# Minibinder substitutions against a Berryella intestinalis sigma factor domain

A leucine on one target helix lies against two helices of the starting 67-residue minibinder, with aromatic side chains and several arginines nearby. The target is the RNA polymerase sigma factor 70 region 4 type 2 domain-containing protein of Berryella intestinalis. All structures and binding changes here are computed, with none measured experimentally.

Target sequence: MAGRWAAEYFEGVRRAVRDLADARALLESGGEQWRPDGGRGSGPSDPTAAAAIRLAELKAKREEWAEAASQCEAAIGEGLAVIEGVRAFFSMLYGDNGSEYADVLDMLYVDRLTVKQAARIMRCSEFTVKSRRARAIRWLDAVGKARALDLAERSVLCADRGDGGGGCGDA

Starting binder: SPLDNFRDSLFEIYIERPKYSEAKKAVDKALEKLKKDLGDDSEETEEIIKEAAKAAGQMLSEIAEGE

In silico complex, binder last:
Amino acid sequence: MAGRWAAEYFEGVRRAVRDLADARALLESGGEQWRPDGGRGSGPSDPTAAAAIRLAELKAKREEWAEAASQCEAAIGEGLAVIEGVRAFFSMLYGDNGSEYADVLDMLYVDRLTVKQAARIMRCSEFTVKSRRARAIRWLDAVGKARALDLAERSVLCADRGDGGGGCGDA
Amino acid sequence: SPLDNFRDSLFEIYIERPKYSEAKKAVDKALEKLKKDLGDDSEETEEIIKEAAKAAGQMLSEIAEGE
Repeated sequence: MAGRWAAEYFEGVRRAVRDLADARALLESGGEQWRPDGGRGSGPSDPTAAAAIRLAELKAKREEWAEAASQCEAAIGEGLAVIEGVRAFFSMLYGDNGSEYADVLDMLYVDRLTVKQAARIMRCSEFTVKSRRARAIRWLDAVGKARALDLAERSVLCADRGDGGGGCGDA
Repeated sequence: SPLDNFRDSLFEIYIERPKYSEAKKAVDKALEKLKKDLGDDSEETEEIIKEAAKAAGQMLSEIAEGE
């Protein structure tokens, strides 16, 4: 049972995508709704002291939202790298059709599409979407995150050498 | 298809995290089954077997690197 981690991990990626969108909306909204001292709301207190306190509070909140966004971006970035490990392995096994295993993870957990939406885009049954997801999860559970990330890194290095995906292996 | 069945067999072999020698034996057995299931020596069959051998070789290489 110690190897069953990947489903929960990708639920965490899905949450990070949602949380990033929320943090960015707060940064945009909070910045637009902030009024300098001269842009008084309906506050009844000493305008100079109240405005200084509100400015400090807004700056602290914006720092908090920016940190949350940064943490979400890091989690999503790692999730994308794990997905590329899936792509590398399943393309090795299934050729061009192997990319669909990574595409399913990307659609469900990064784009946060429903199974029905993903099936429509991929022009396949919902069962096929679920089956591809299940198989990708089984592979990740078996190999672990570190191995998936290593495979993703090796695949990117091969592509970056300009000879295409087969350059590292020539055969 | 026989090729799809073979690729699924490769996946099932890999997921069990075997040592290279165990994987090689299982892959060779799966390749023989594929050849039997195809049942002829047409040019199409030769290309399918070549593609299957390529996938098998890449998987065995990945297992060897993980050891």

Each variant is built from and compared with the reference, the best design so far. Substitutions are always in the binder, and residues numbered 89 or higher are the target's.

## p.Ile15Val

With p.Ile15Val in helix 1, predicted binding is reduced. Isoleucine rests against target Arg138, Trp139 and Ala142, whereas the shorter valine reaches only Arg138, which may account for the loss in this background.

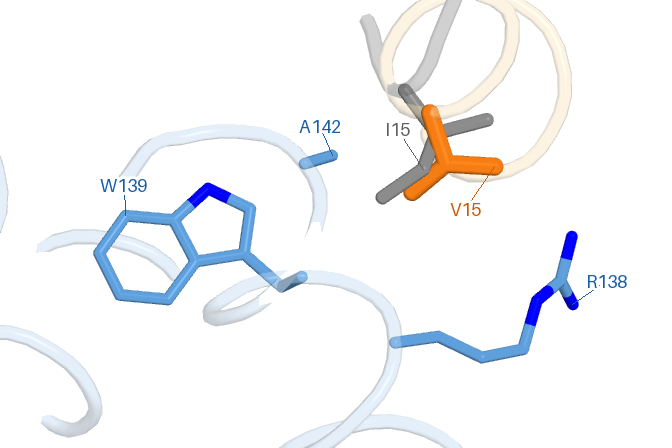
Binder p.Ile15Val, old side chain gray and new orange, with target Arg138, Trp139 and Ala142 in blue. Here and below, any dashes link polar atoms that lie close in one sampled model; the text counts only contacts that most of the models share.

## p.Ile15Trp

The substitution p.Ile15Trp is predicted to weaken binding greatly. The complex cannot be modelled reliably, so it is only an inference that the indole is too bulky for the isoleucine's place.

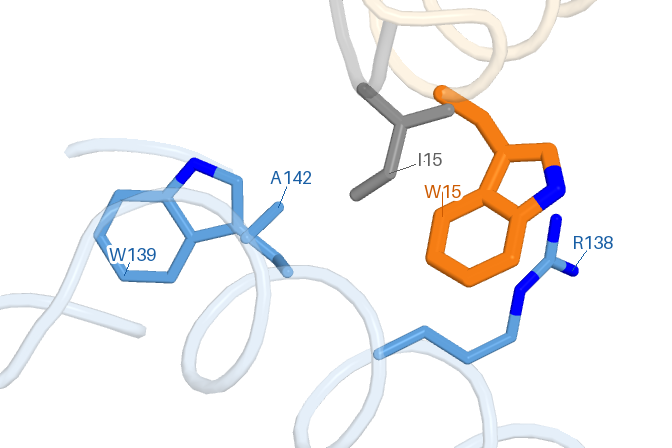
Binder p.Ile15Trp with target Arg138, Trp139 and Ala142.

## p.Glu62Leu

In helix 3, p.Glu62Leu is expected to enhance affinity, and the variant becomes the reference. A salt bridge to target Arg154 gives way to packing against Phe89 and Met92, plus a backbone hydrogen bond to Arg147. A nonpolar side chain probably suits this hydrophobic patch better than a carboxylate.

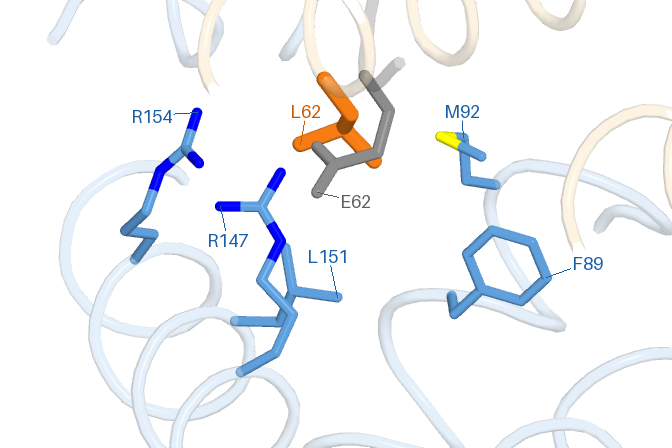
Binder p.Glu62Leu with target Phe89, Met92, Arg147 and Arg154.

## p.Asp8Glu and p.Ile15Val

Together, p.Asp8Glu and p.Ile15Val are predicted to diminish binding sharply. In helix 1, Glu8 keeps the salt bridge to target Arg135 but loses aspartate's hydrogen bond to Tyr94. Val15 retains Ala142 and lets go of Trp139. Either loss could contribute.

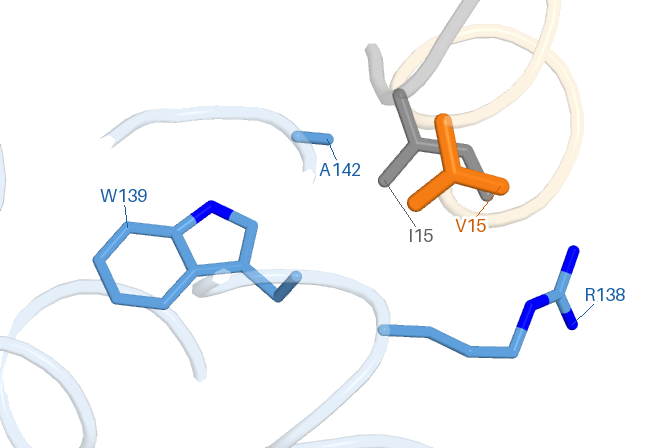
Binder p.Ile15Val beside target Arg138, Trp139 and Ala142.

## p.Ile15Thr

With p.Ile15Thr, predicted binding is much reduced. Threonine still meets target Trp139 and Ala142, and binder Tyr14 gains a hydrogen bond to Arg147, so the contacts do not explain the drop. Burying a hydroxyl against nonpolar groups may be costly.

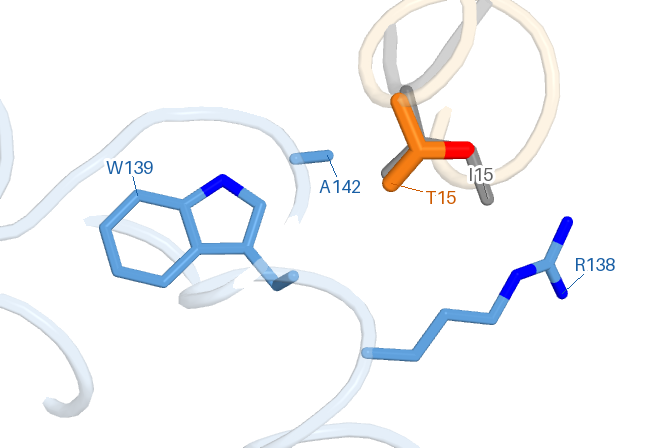
Binder p.Ile15Thr with target Arg138, Trp139 and Ala142.

## p.Arg7Tyr and p.Gln58Ala

Combining p.Arg7Tyr in helix 1 with p.Gln58Ala in helix 3 is expected to reduce affinity substantially. Tyr7 stays against target Leu93 and Tyr94 but lacks arginine's hydrogen bond to the Leu93 backbone. Ala58 keeps contact with Met92, while binder Ile15 loses Ala142. The missing hydrogen bond is a plausible cause, though the pair does not isolate it.

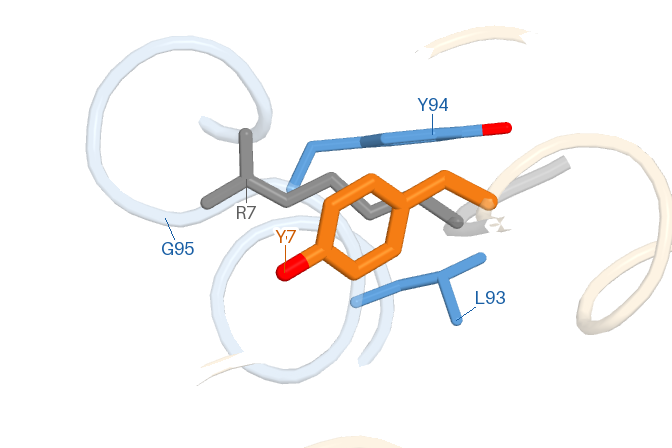
Binder p.Arg7Tyr with target Leu93, Tyr94 and Gly95.

## p.Arg17Glu and p.Leu62Thr

The pair p.Arg17Glu and p.Leu62Thr is predicted to weaken binding greatly. Arg17, in a binder loop, donates a hydrogen bond to the backbone of target Ala142; glutamate finds no lasting contact. Thr62 only grazes Met92, giving up leucine's Phe89 packing and backbone bond to Arg147. Both changes may be costly.

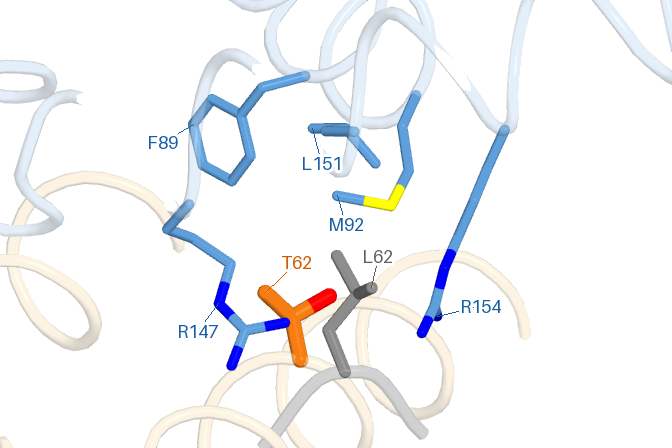
Binder p.Leu62Thr with target Phe89, Met92 and Arg147.

## p.Arg7Phe

On its own, p.Arg7Phe is predicted to diminish binding sharply. Like tyrosine, the ring preserves packing with target Leu93 and Tyr94 while the hydrogen bond to the Leu93 backbone disappears. This suggests that packing alone is insufficient here.

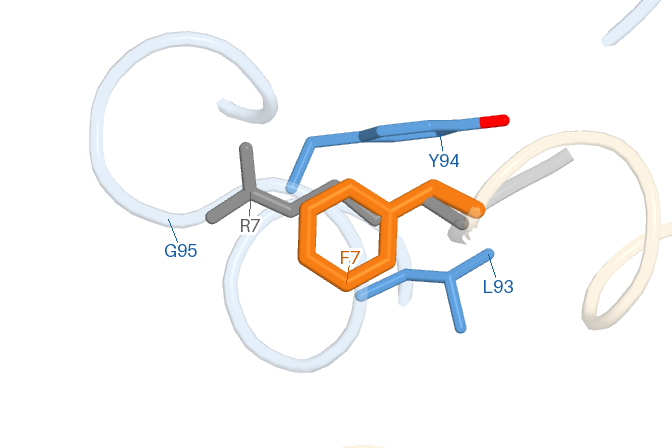
Binder p.Arg7Phe with target Leu93, Tyr94 and Gly95.

## p.Tyr14Ala and p.Ile15Val

With p.Tyr14Ala and p.Ile15Val in helix 1, predicted binding is improved, and both enter the reference. Ala14 keeps target Phe89 but loses tyrosine's contacts with Trp139 and Val143. Position 15 retains Trp139 and trades Ala142 for Arg138, while binder Phe11 leaves Leu93.

These contacts offer no clear reason for the gain. Since valine alone reduces predicted binding in the starting design, removing the neighboring ring may let the helix settle differently, but alanine is never tested separately.

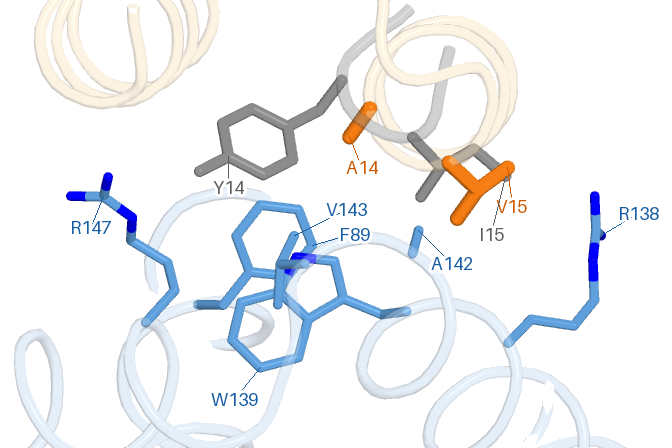
Binder p.Tyr14Ala and p.Ile15Val with target Phe89, Arg138, Trp139, Ala142 and Val143.

## p.Leu10Ser and p.Phe11His

Introducing p.Leu10Ser and p.Phe11His in helix 1 is expected to reduce affinity greatly. In the reference, Leu10 covers target Leu93, and Phe11 lies against Phe90, Arg135 and Arg138. The variant has no dependable modelled placement, perhaps because the polar replacements disrupt the interface's hydrophobic center.

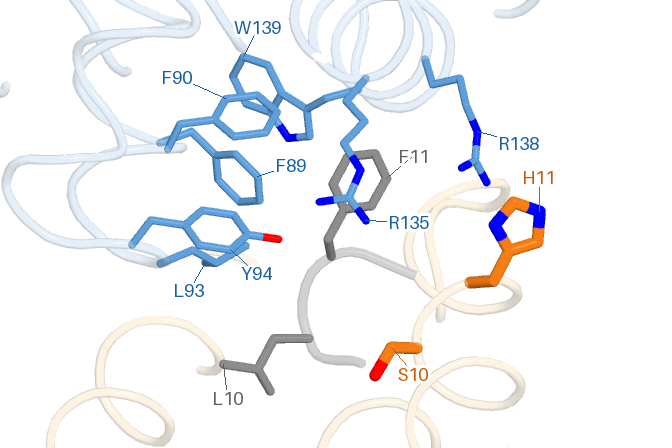
Binder p.Leu10Ser and p.Phe11His, overlaid on the earlier design's pose, with target Phe90, Leu93, Arg135 and Arg138.

## p.Leu10Val and p.Gly66Trp

After p.Leu10Val and p.Gly66Trp, predicted binding is essentially unchanged, and neither is kept. Val10 maintains contact with target Leu93. At the end of helix 3, where glycine just brushes Arg147, tryptophan packs against Val143 and Arg147 and forms hydrogen bonds to Asp150 and, through its backbone, Arg147. Binder Arg17 loses its packing with Ala142, so gains and losses may cancel.

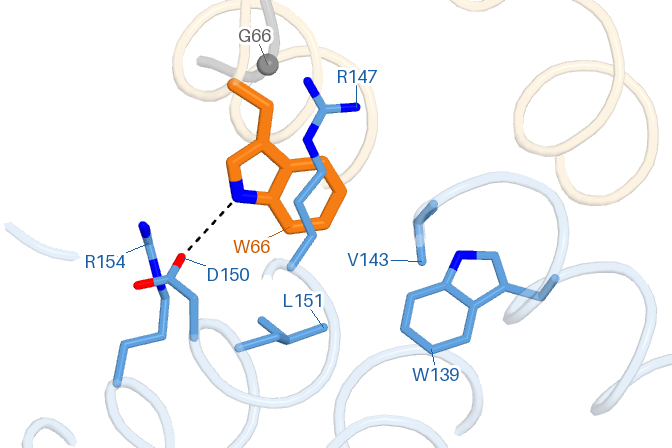
Binder p.Gly66Trp with target Val143, Arg147 and Asp150.

## p.Glu12Arg and p.Glu65Phe

The variant carrying p.Glu12Arg in helix 1 and p.Glu65Phe in helix 3 is predicted to weaken binding severely. The glutamates' respective salt bridges to target Arg138 and Arg154 vanish. Arg12 has no stable partner, Phe65 leans on Arg154, and binder Gly66 gains a backbone hydrogen bond to Arg147. Poorer charge matching with this arginine-rich surface is the likely cause.

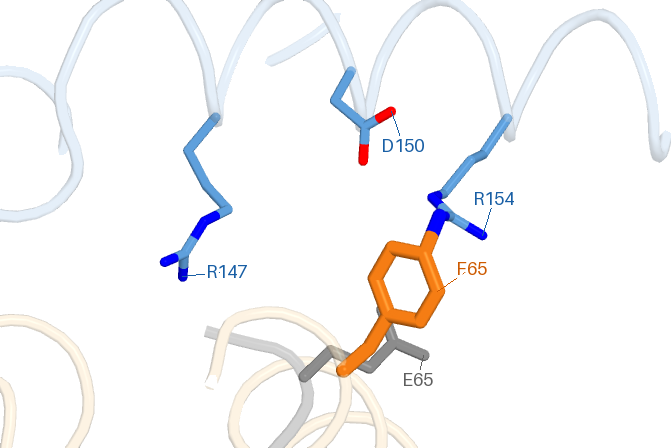
Binder p.Glu65Phe with target Arg147, Asp150 and Arg154.

## p.Ser61Ala

In helix 3, p.Ser61Ala leaves predicted binding about the same, and the reference stands. Neither residue holds a persistent target contact. Binder Met59 picks up packing with target Leu93, without evident benefit.

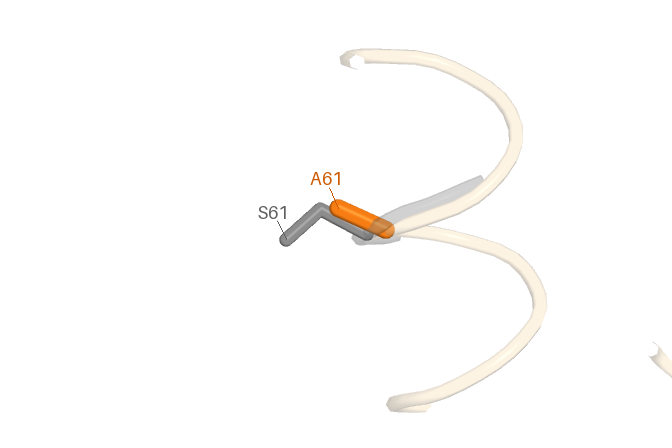
Binder p.Ser61Ala, with no target residue near enough to draw.

## p.Leu62Ala

The substitution p.Leu62Ala is expected to reduce affinity. Leucine now spans target Met92 and Leu151, and alanine reaches only Met92. A backbone hydrogen bond to Arg147 and contact between binder Met59 and Leu93 appear, but apparently cannot replace the larger nonpolar surface.

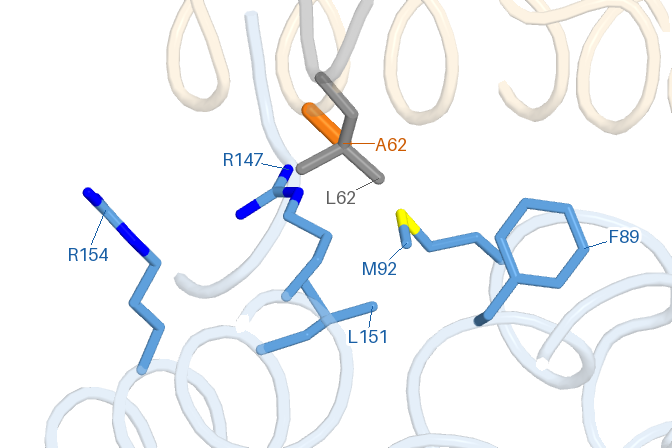
Binder p.Leu62Ala with target Met92, Arg147 and Leu151.

## p.Arg7Gln and p.Glu12Tyr

With p.Arg7Gln and p.Glu12Tyr, predicted binding is reduced. Gln7 preserves the hydrogen bond to the target Leu93 backbone and contact with Tyr94, but no longer packs against Leu93. Tyr12 replaces the Arg138 salt bridge with packing and adds a hydrogen bond to Arg135. Lost packing or lost charge pairing could be responsible.

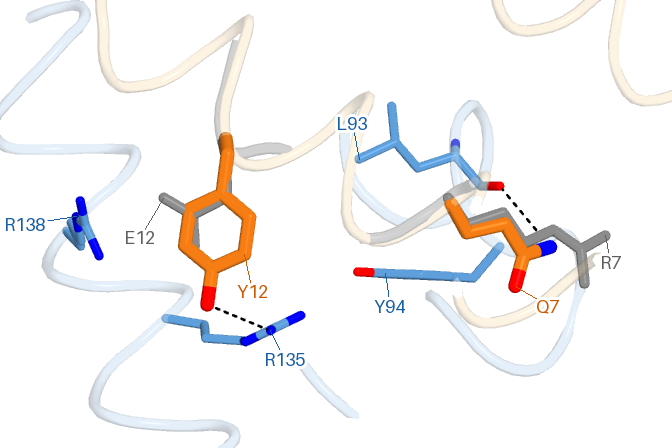
Binder p.Arg7Gln and p.Glu12Tyr with target Leu93, Tyr94, Arg135 and Arg138.

## p.Phe11Tyr and p.Ala14Leu

Pairing p.Phe11Tyr with p.Ala14Leu is predicted to diminish binding greatly. Tyr11 keeps target Phe90 and Arg135, exchanges Arg138 for Leu93, and hydrogen bonds to the Arg135 backbone. Leu14 contacts Phe89, as alanine does. In binder helix 3, Met59 gains Leu93, but Gln58 loses Met92 and Leu62 loses Leu151, suggesting that extra bulk on helix 1 shifts the fit.

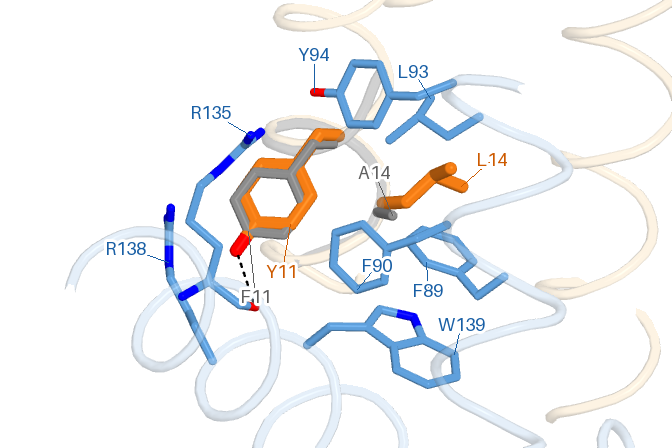
Binder p.Phe11Tyr and p.Ala14Leu with target Phe89, Phe90, Leu93, Arg135 and Arg138.

## p.Arg7His and p.Arg17His

The substitutions p.Arg7His and p.Arg17His are predicted to weaken binding. His7 reproduces arginine's contacts with target Leu93 and Tyr94, including the hydrogen bond. His17 loses both packing and hydrogen bonding with Ala142, although binder Glu16 gains a salt bridge to Arg138. The contacts point toward position 17 without isolating it.

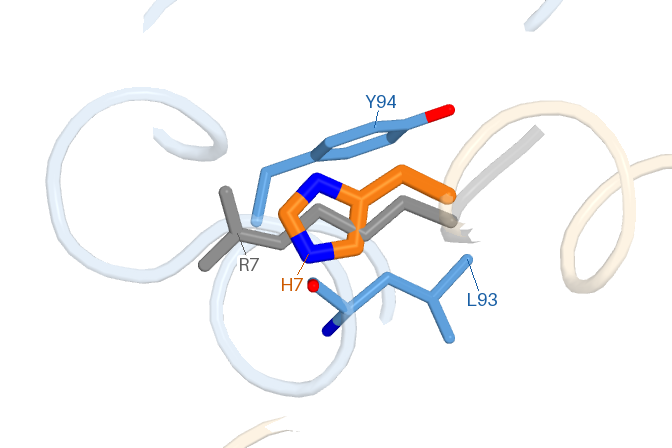
Binder p.Arg7His with target Leu93 and Tyr94.

## The design with p.Tyr14Ala, p.Ile15Val and p.Glu62Leu

The best design overall carries these three substitutions. Its predicted binding is greatly improved over the start, and its interface is modelled with confidence.

Final binder: SPLDNFRDSLFEIAVERPKYSEAKKAVDKALEKLKKDLGDDSEETEEIIKEAAKAAGQMLSLIAEGE

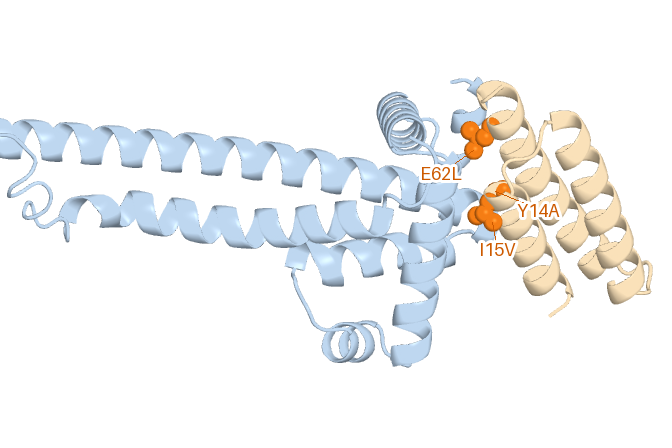
The whole final complex, target pale blue and binder pale orange, with side chains that differ from the start as orange spheres.

## What this target wants from a binder

The predictions favor a nonpolar center: binder Leu10 against target Leu93, Phe11 against Phe90, and Leu62 across Met92 and Leu151. Leucine at 62 outperforms both glutamate and alanine. The compact Ala14 and Val15 are favored as a pair, with no support for valine alone.

Around this center, they favor acidic binder residues at 8, 12 and 65, facing target Arg135, Arg138 and Arg154, and arginines at 7 and 17 donating hydrogen bonds to the Leu93 and Ala142 backbones. Except at position 7, the evidence for these polar contacts comes only from combined substitutions.

The predictions argue against phenylalanine at 7 and tryptophan or threonine at 15. They also disfavor making 10 and 11 polar together, enlarging 11 and 14 together, and removing the negative charges at both 12 and 65.